# Designing a minibinder against Meloidogyne thioredoxin domain-containing protein 17

One glutamate stands out at this site on thioredoxin domain-containing protein 17 from Meloidogyne. It projects from a target helix and meets the starting binder in two ways: its charge pairs with a lysine, while a leucine and a phenylalanine rest against it.

Target sequence: MKQIEVFGHDELNKKISELPKDEVIIIYFVGTKLEETGKSWCSDCVKAEPSIEETLLELKALNVIFLVCNVGNKEEWNNPNNPIKMDDKFGIKCIPTMVVFDIEKGCVGKEKLEKDEDFMDSGNIVSFIVSSTH

Starting minibinder, 81 residues: NPDRELDKEFQKIFEGKSNEELDKLKAIAEFVMAKLLEATDKLAEEGGSQDEIIALLKPFAKFKIFEQAIVKVQKRIAARQ

All structures and outcomes here come from computed models of the complex, and none is measured.

That glutamate is target E58, and its binder partners are L37 on helix 2 and F60 and K64 on helix 3. Helix 3 supplies most of the starting interface, spanning the target's A61–N63 loop and its helix around G123–V130. Each variant applies one or more swaps to the current lead, the best design up to that point, and is compared with it.

## Variant 1: V71→N

V71→N raises predicted affinity. Valine at this helix 3 position has no steady partner, whereas asparagine grazes target D121. Nearby, binder Q68 gains hydrogen bonds to the side chain and backbone of target N124, and binder I65 settles against target S127. A polar amide probably suits this polar edge, though the benefit may come largely through its neighbours. The swap is carried forward.

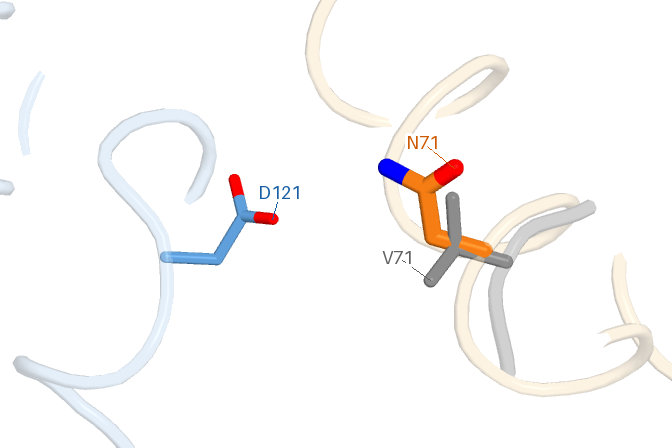
V71→N beside target D121, with the old side chain in gray, the new one in orange and target residues in blue. Here and below, any dashes link polar atoms that lie close in one sampled model; a bond that most other predictions lack is treated as absent in the text.

## Variant 2: D3→Q

With D3→Q, predicted affinity is much lower. The aspartate, on helix 1, lies against target S127 and hydrogen-bonds to it. Glutamine only brushes target N124 and S127, and binder Q68 loses its bond to the target N124 backbone. The longer side chain may fit poorly this close to the serine. D3 stays.

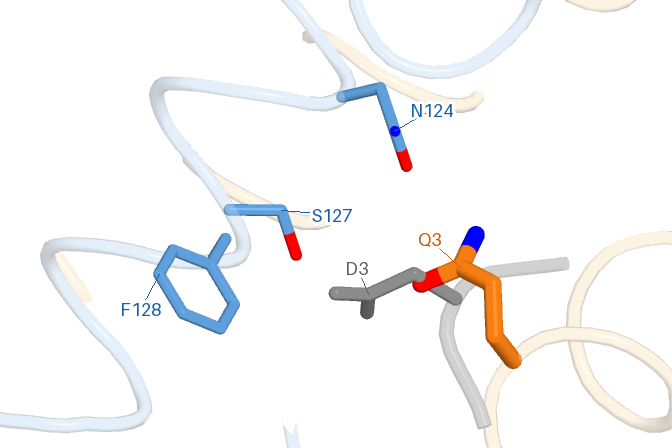
D3→Q with target N124, S127 and F128.

## Variant 3: R4→G

R4→G underperforms in silico. This helix 1 arginine forms a salt bridge with target D118, although it also sits near the like charge of target K115. Glycine makes no lasting contact. Losing the side chain apparently costs more than relieving the repulsion gains, and glycine may also loosen the helix. The current lead keeps R4.

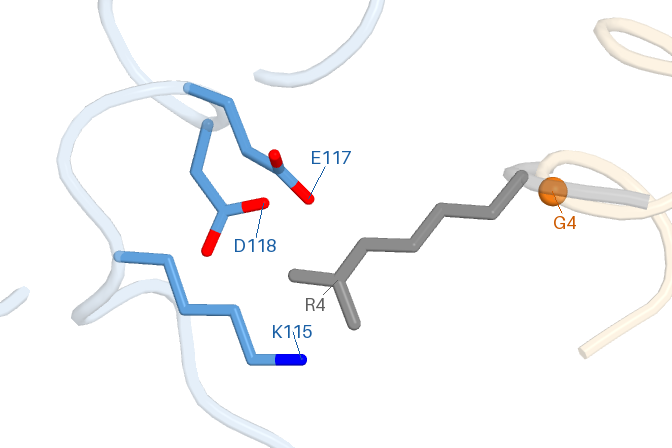
R4→G with target K115, E117 and D118.

## Variant 4: D41→W

D41→W is expected to hurt binding badly. On helix 2, a salt bridge to target K60 gives way to simple packing against that lysine. Binder D3, Q50 and K64 also lose their packing against target S127, L62 and E58, respectively. Such scattered losses suggest that the bulky ring disturbs how the whole binder sits. The swap is dropped.

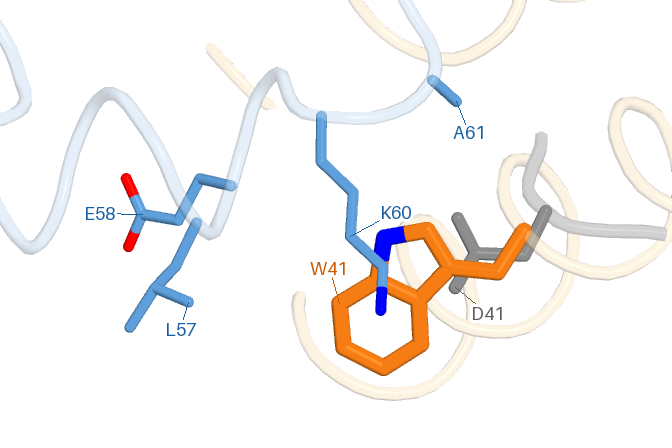
D41→W with target L57, E58, K60 and A61.

## Variant 5: Q50→W

Q50→W underperforms by a wide margin in silico. Near the start of helix 3, glutamine hydrogen-bonds to the backbone of target A61 and N63 and rests against target L62 and N63. The tryptophan variant cannot be placed reliably, so its contacts are unknown. A large ring presumably cannot reproduce the amide's bonds to this loop. Q50 remains.

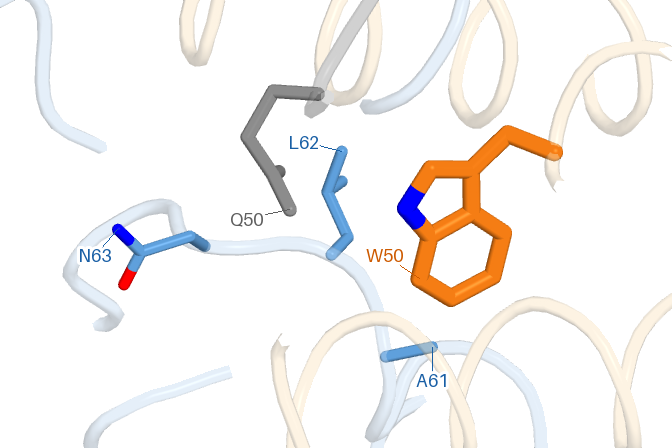
Q50→W laid onto the current lead's pose, with target A61, L62 and N63.

## Variant 6: I53→K + K58→T + I65→D

Predicted affinity falls steeply with I53→K + K58→T + I65→D. All three lie on helix 3. Binder position 53 trades packing against target A61 for a hydrogen bond to its backbone. Position 58 leaves target H134 and only skims V130, while position 65 loses target G123 and S127. The salt bridge from binder R4 to target D118 is among the other losses.

Replacing two nonpolar contacts with charges is a plausible cause, but no single swap can be blamed. None is kept.

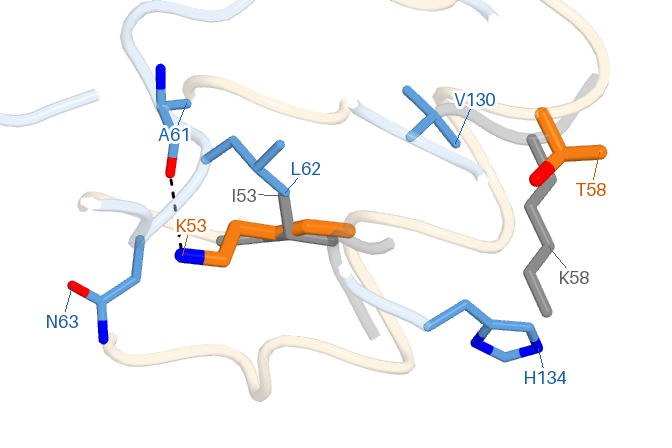
I53→K and K58→T with target A61, L62, N63, V130 and H134.

## Variant 7: E67→R

E67→R outperforms the current lead in silico. The helix 3 glutamate has no stable target contact, but arginine forms a salt bridge with target E54. A long, positive side chain seems well matched to this acidic patch, even though binder Q50 stops packing against target L62. This variant becomes the current lead.

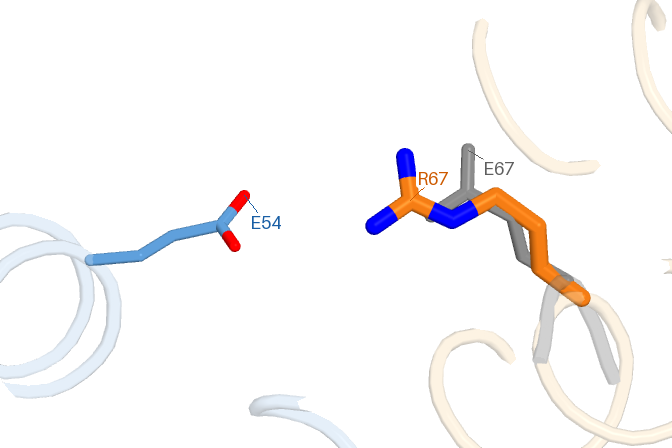
E67→R with target E54.

## Variant 8: F60→P

F60→P gives a far lower predicted affinity. In the middle of helix 3, phenylalanine covers target E58 and V126, and proline holds neither. Other contacts rearrange: binder A61 gains packing against target S127 as binder I65 loses it. Proline also lacks the backbone NH that a helix uses, so both lost packing and distortion could contribute. F60 is retained.

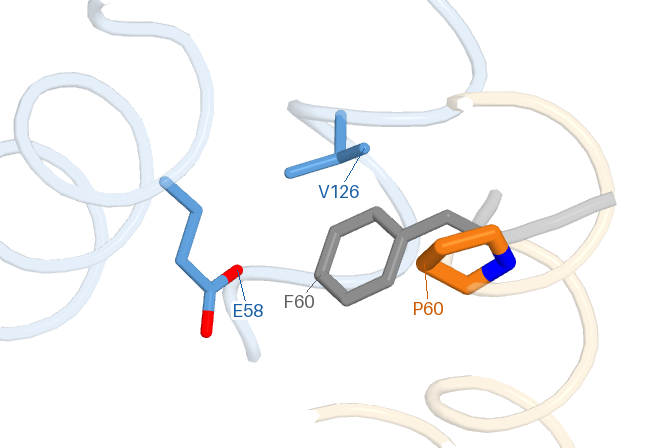
F60→P with target E58 and V126.

## Variant 9: F60→K

F60→K is expected to hurt greatly. Lysine makes a salt bridge with target E58, but the packing against target V126 disappears, and binder L37 comes away from target E58. Because lysine is comfortable in helices, the simplest explanation for both swaps at this position is the missing ring. A new charge pair need not repay lost packing, and the current lead is unchanged.

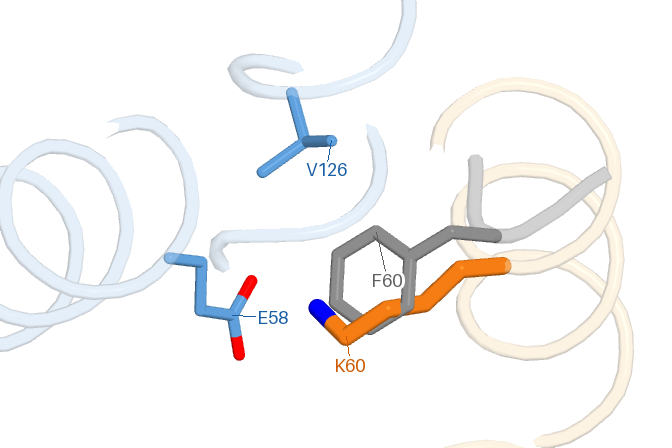
F60→K with target E58 and V126.

## Variant 10: N1→Y + R4→T + Q50→S

The combination N1→Y + R4→T + Q50→S lowers predicted affinity. At the binder's N-terminus, hydrogen bonds to target E111 and S127 are exchanged for tyrosine packing against target L113 and F128. Threonine loses the salt bridge to target D118. Serine scarcely reaches target N63 and lacks glutamine's backbone bonds. The lost polar contacts probably outweigh the new packing, though the effects cannot be separated. All three swaps are set aside.

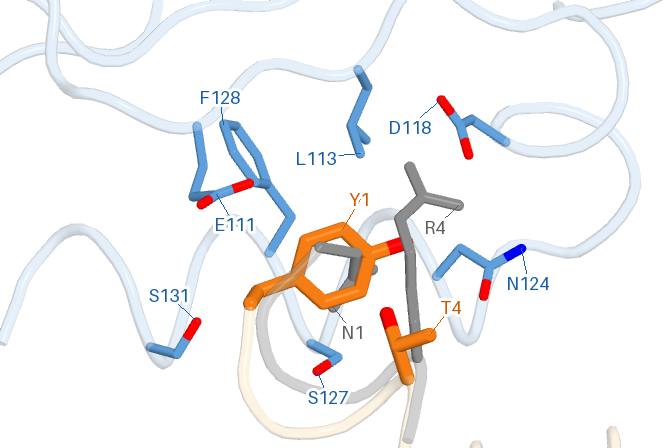
N1→Y and R4→T with target E111, L113, D118, S127 and F128.

## Variant 11: D3→L + R4→M + K58→I

D3→L + R4→M + K58→I leaves predicted affinity about the same. Leucine still lies against target S127, without the hydrogen bond. Methionine replaces the bridge to target D118 with packing against target L113 and N124. Isoleucine meets target H134, where lysine only grazed V130. Binder A44 and Q50 also gain contact with target A61 and L62, respectively.

Added packing may offset the lost polar bonds, but with no net gain the swaps are not adopted.

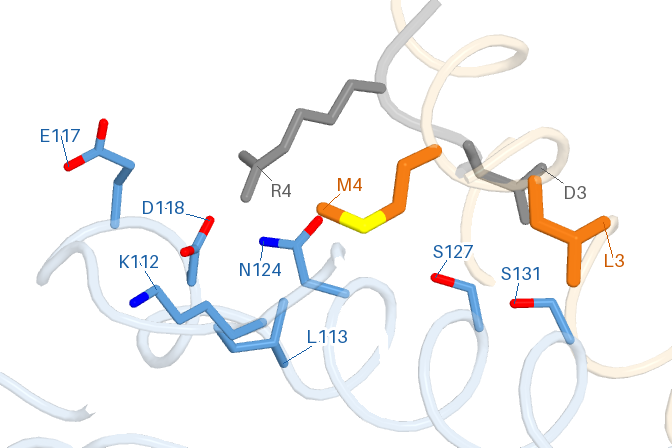
R4→M and D3→L with target L113, D118, N124 and S127.

## Variant 12: K75→R

K75→R performs on a par with the current lead in silico. Neither side chain, late in helix 3, makes steady contact with the target, which fits the neutral result. Binder Q50 regains its packing against target L62 without evident benefit. The current lead stands.

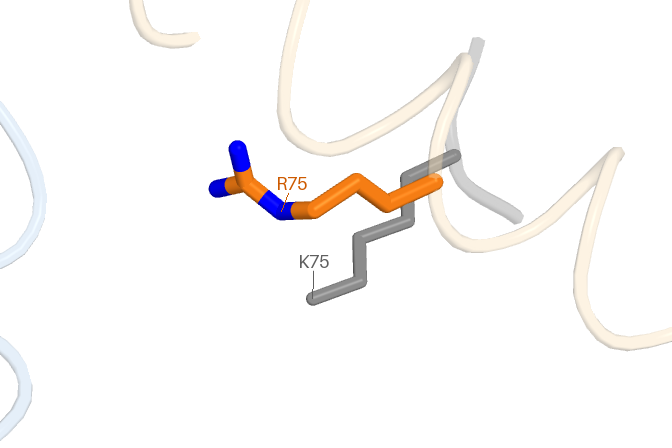
K75→R, with no target residue close enough to be drawn.

## Variant 13: Q50→V

Predicted affinity is much lower for Q50→V. The model finds no trustworthy placement for this variant. Valine's side chain cannot hydrogen-bond to the backbone of target A61 and N63 as glutamine's does. Together with tryptophan and, less directly, serine, this suggests that the position needs both glutamine's reach and its amide. Q50 stays.

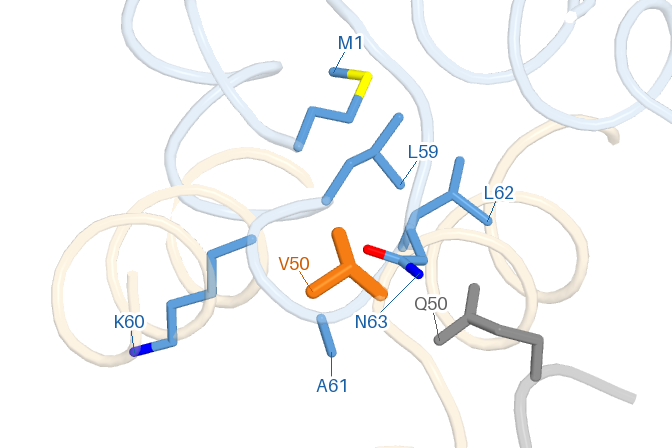
Q50→V laid onto the current lead's pose, with target residues including A61, L62 and N63.

## Variant 14: T40→V + K64→A + K75→R

T40→V + K64→A + K75→R is expected to help binding. On helix 2, position 40 touches target A61 lightly both before and after. Alanine at 64 gives up lysine's salt bridges to target E54 and E58, its hydrogen bond to S122 and its packing, and only skims target G123. Meanwhile, binder R67 gains a bridge to target E58, binder R75 pairs with target D121, and binder I54 reaches target T133.

One reading is that shortening position 64 lets R67 serve both glutamates. K75→R was neutral alone, so its new bridge appears to depend on the accompanying swaps. Credit belongs to the set, and all three are carried forward.

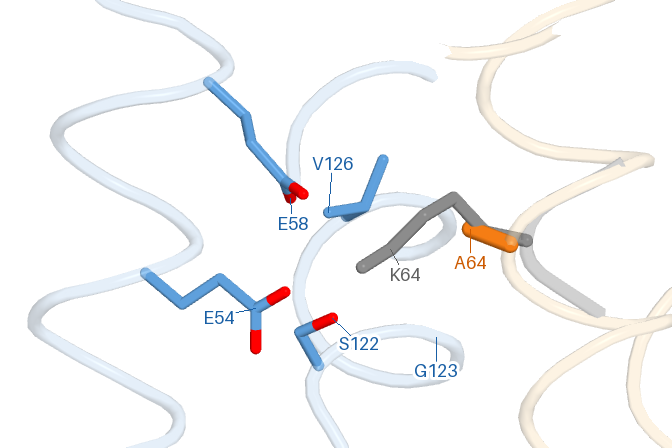
K64→A with target E54, E58, S122, G123 and V126.

## Variant 15: L57→Q

L57→Q underperforms severely in silico. This helix 3 leucine nestles among target L59, L62 and V130. Glutamine instead lies against target L62 and N63 and bonds to the N63 backbone. The binder shifts, and its D3 and R4 lose their links to target S127 and D118. A polar amide likely cannot anchor the helix in this hydrophobic patch. L57 is kept.

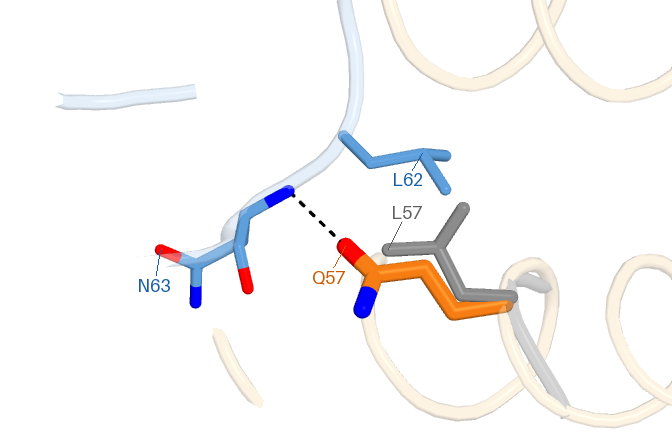
L57→Q with target L62 and N63, the old binder laid onto the new pose.

## Variant 16: D41→Y

D41→Y sharply lowers predicted affinity. In the current lead the aspartate only brushes target K60, so that contact hardly explains the drop, and the tyrosine variant has no dependable pose to inspect. Since tryptophan also fares poorly here, there may be too little room for an aromatic ring. The swap is discarded.

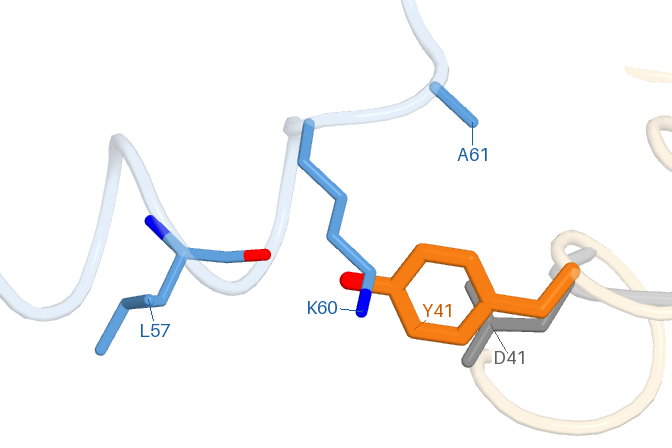
D41→Y laid onto the current lead's pose, with target L57, K60 and A61.

## The resulting design

The best design overall is variant 14, which carries T40→V + K64→A + E67→R + V71→N + K75→R. Its predicted affinity is far higher than the starting design's, and its interface is modelled with confidence.

Final sequence: NPDRELDKEFQKIFEGKSNEELDKLKAIAEFVMAKLLEAVDKLAEEGGSQDEIIALLKPFAKFAIFRQAINKVQRRIAARQ

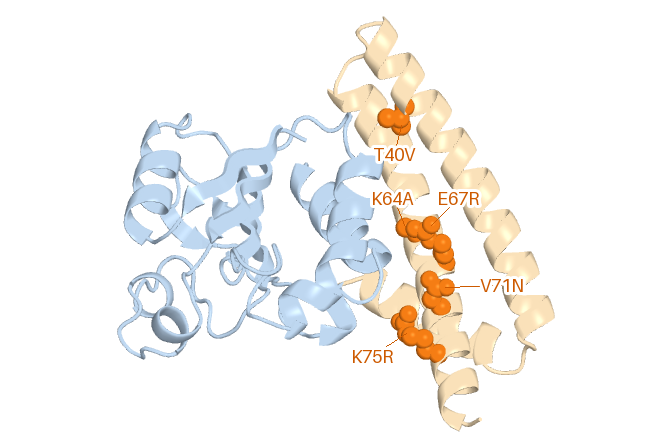
The whole final complex, with the target in pale blue, the binder in pale orange and side chains that differ from the start as orange spheres.

## What this target wants from a binder

The predictions favor a nonpolar centre on helix 3. Binder L57 sits among target L59, L62 and V130, the ring of binder F60 covers target E58 and V126, and binder I53, I54 and I65 extend the packing.

Around that centre, they favor amides and positive charges. Binder Q50 bonds to the backbone of target A61 and N63, binder Q68 to target G123 and N124, and binder N71 to target D121. Binder R67 pairs with target E54 and E58, alongside a small residue at binder position 64, while binder R75 meets target D121. On helix 1, D3 bonds to target S127 and R4 pairs with target E111 and D118, although nonpolar replacements are tolerated there in one combination.

The predictions argue against large aromatics at binder position 41, replacing Q50, a polar residue at 57, removing the ring at 60, glutamine at 3 and glycine at 4. A new hydrogen bond or salt bridge appears to help at the rim of this site, provided the central packing stays intact.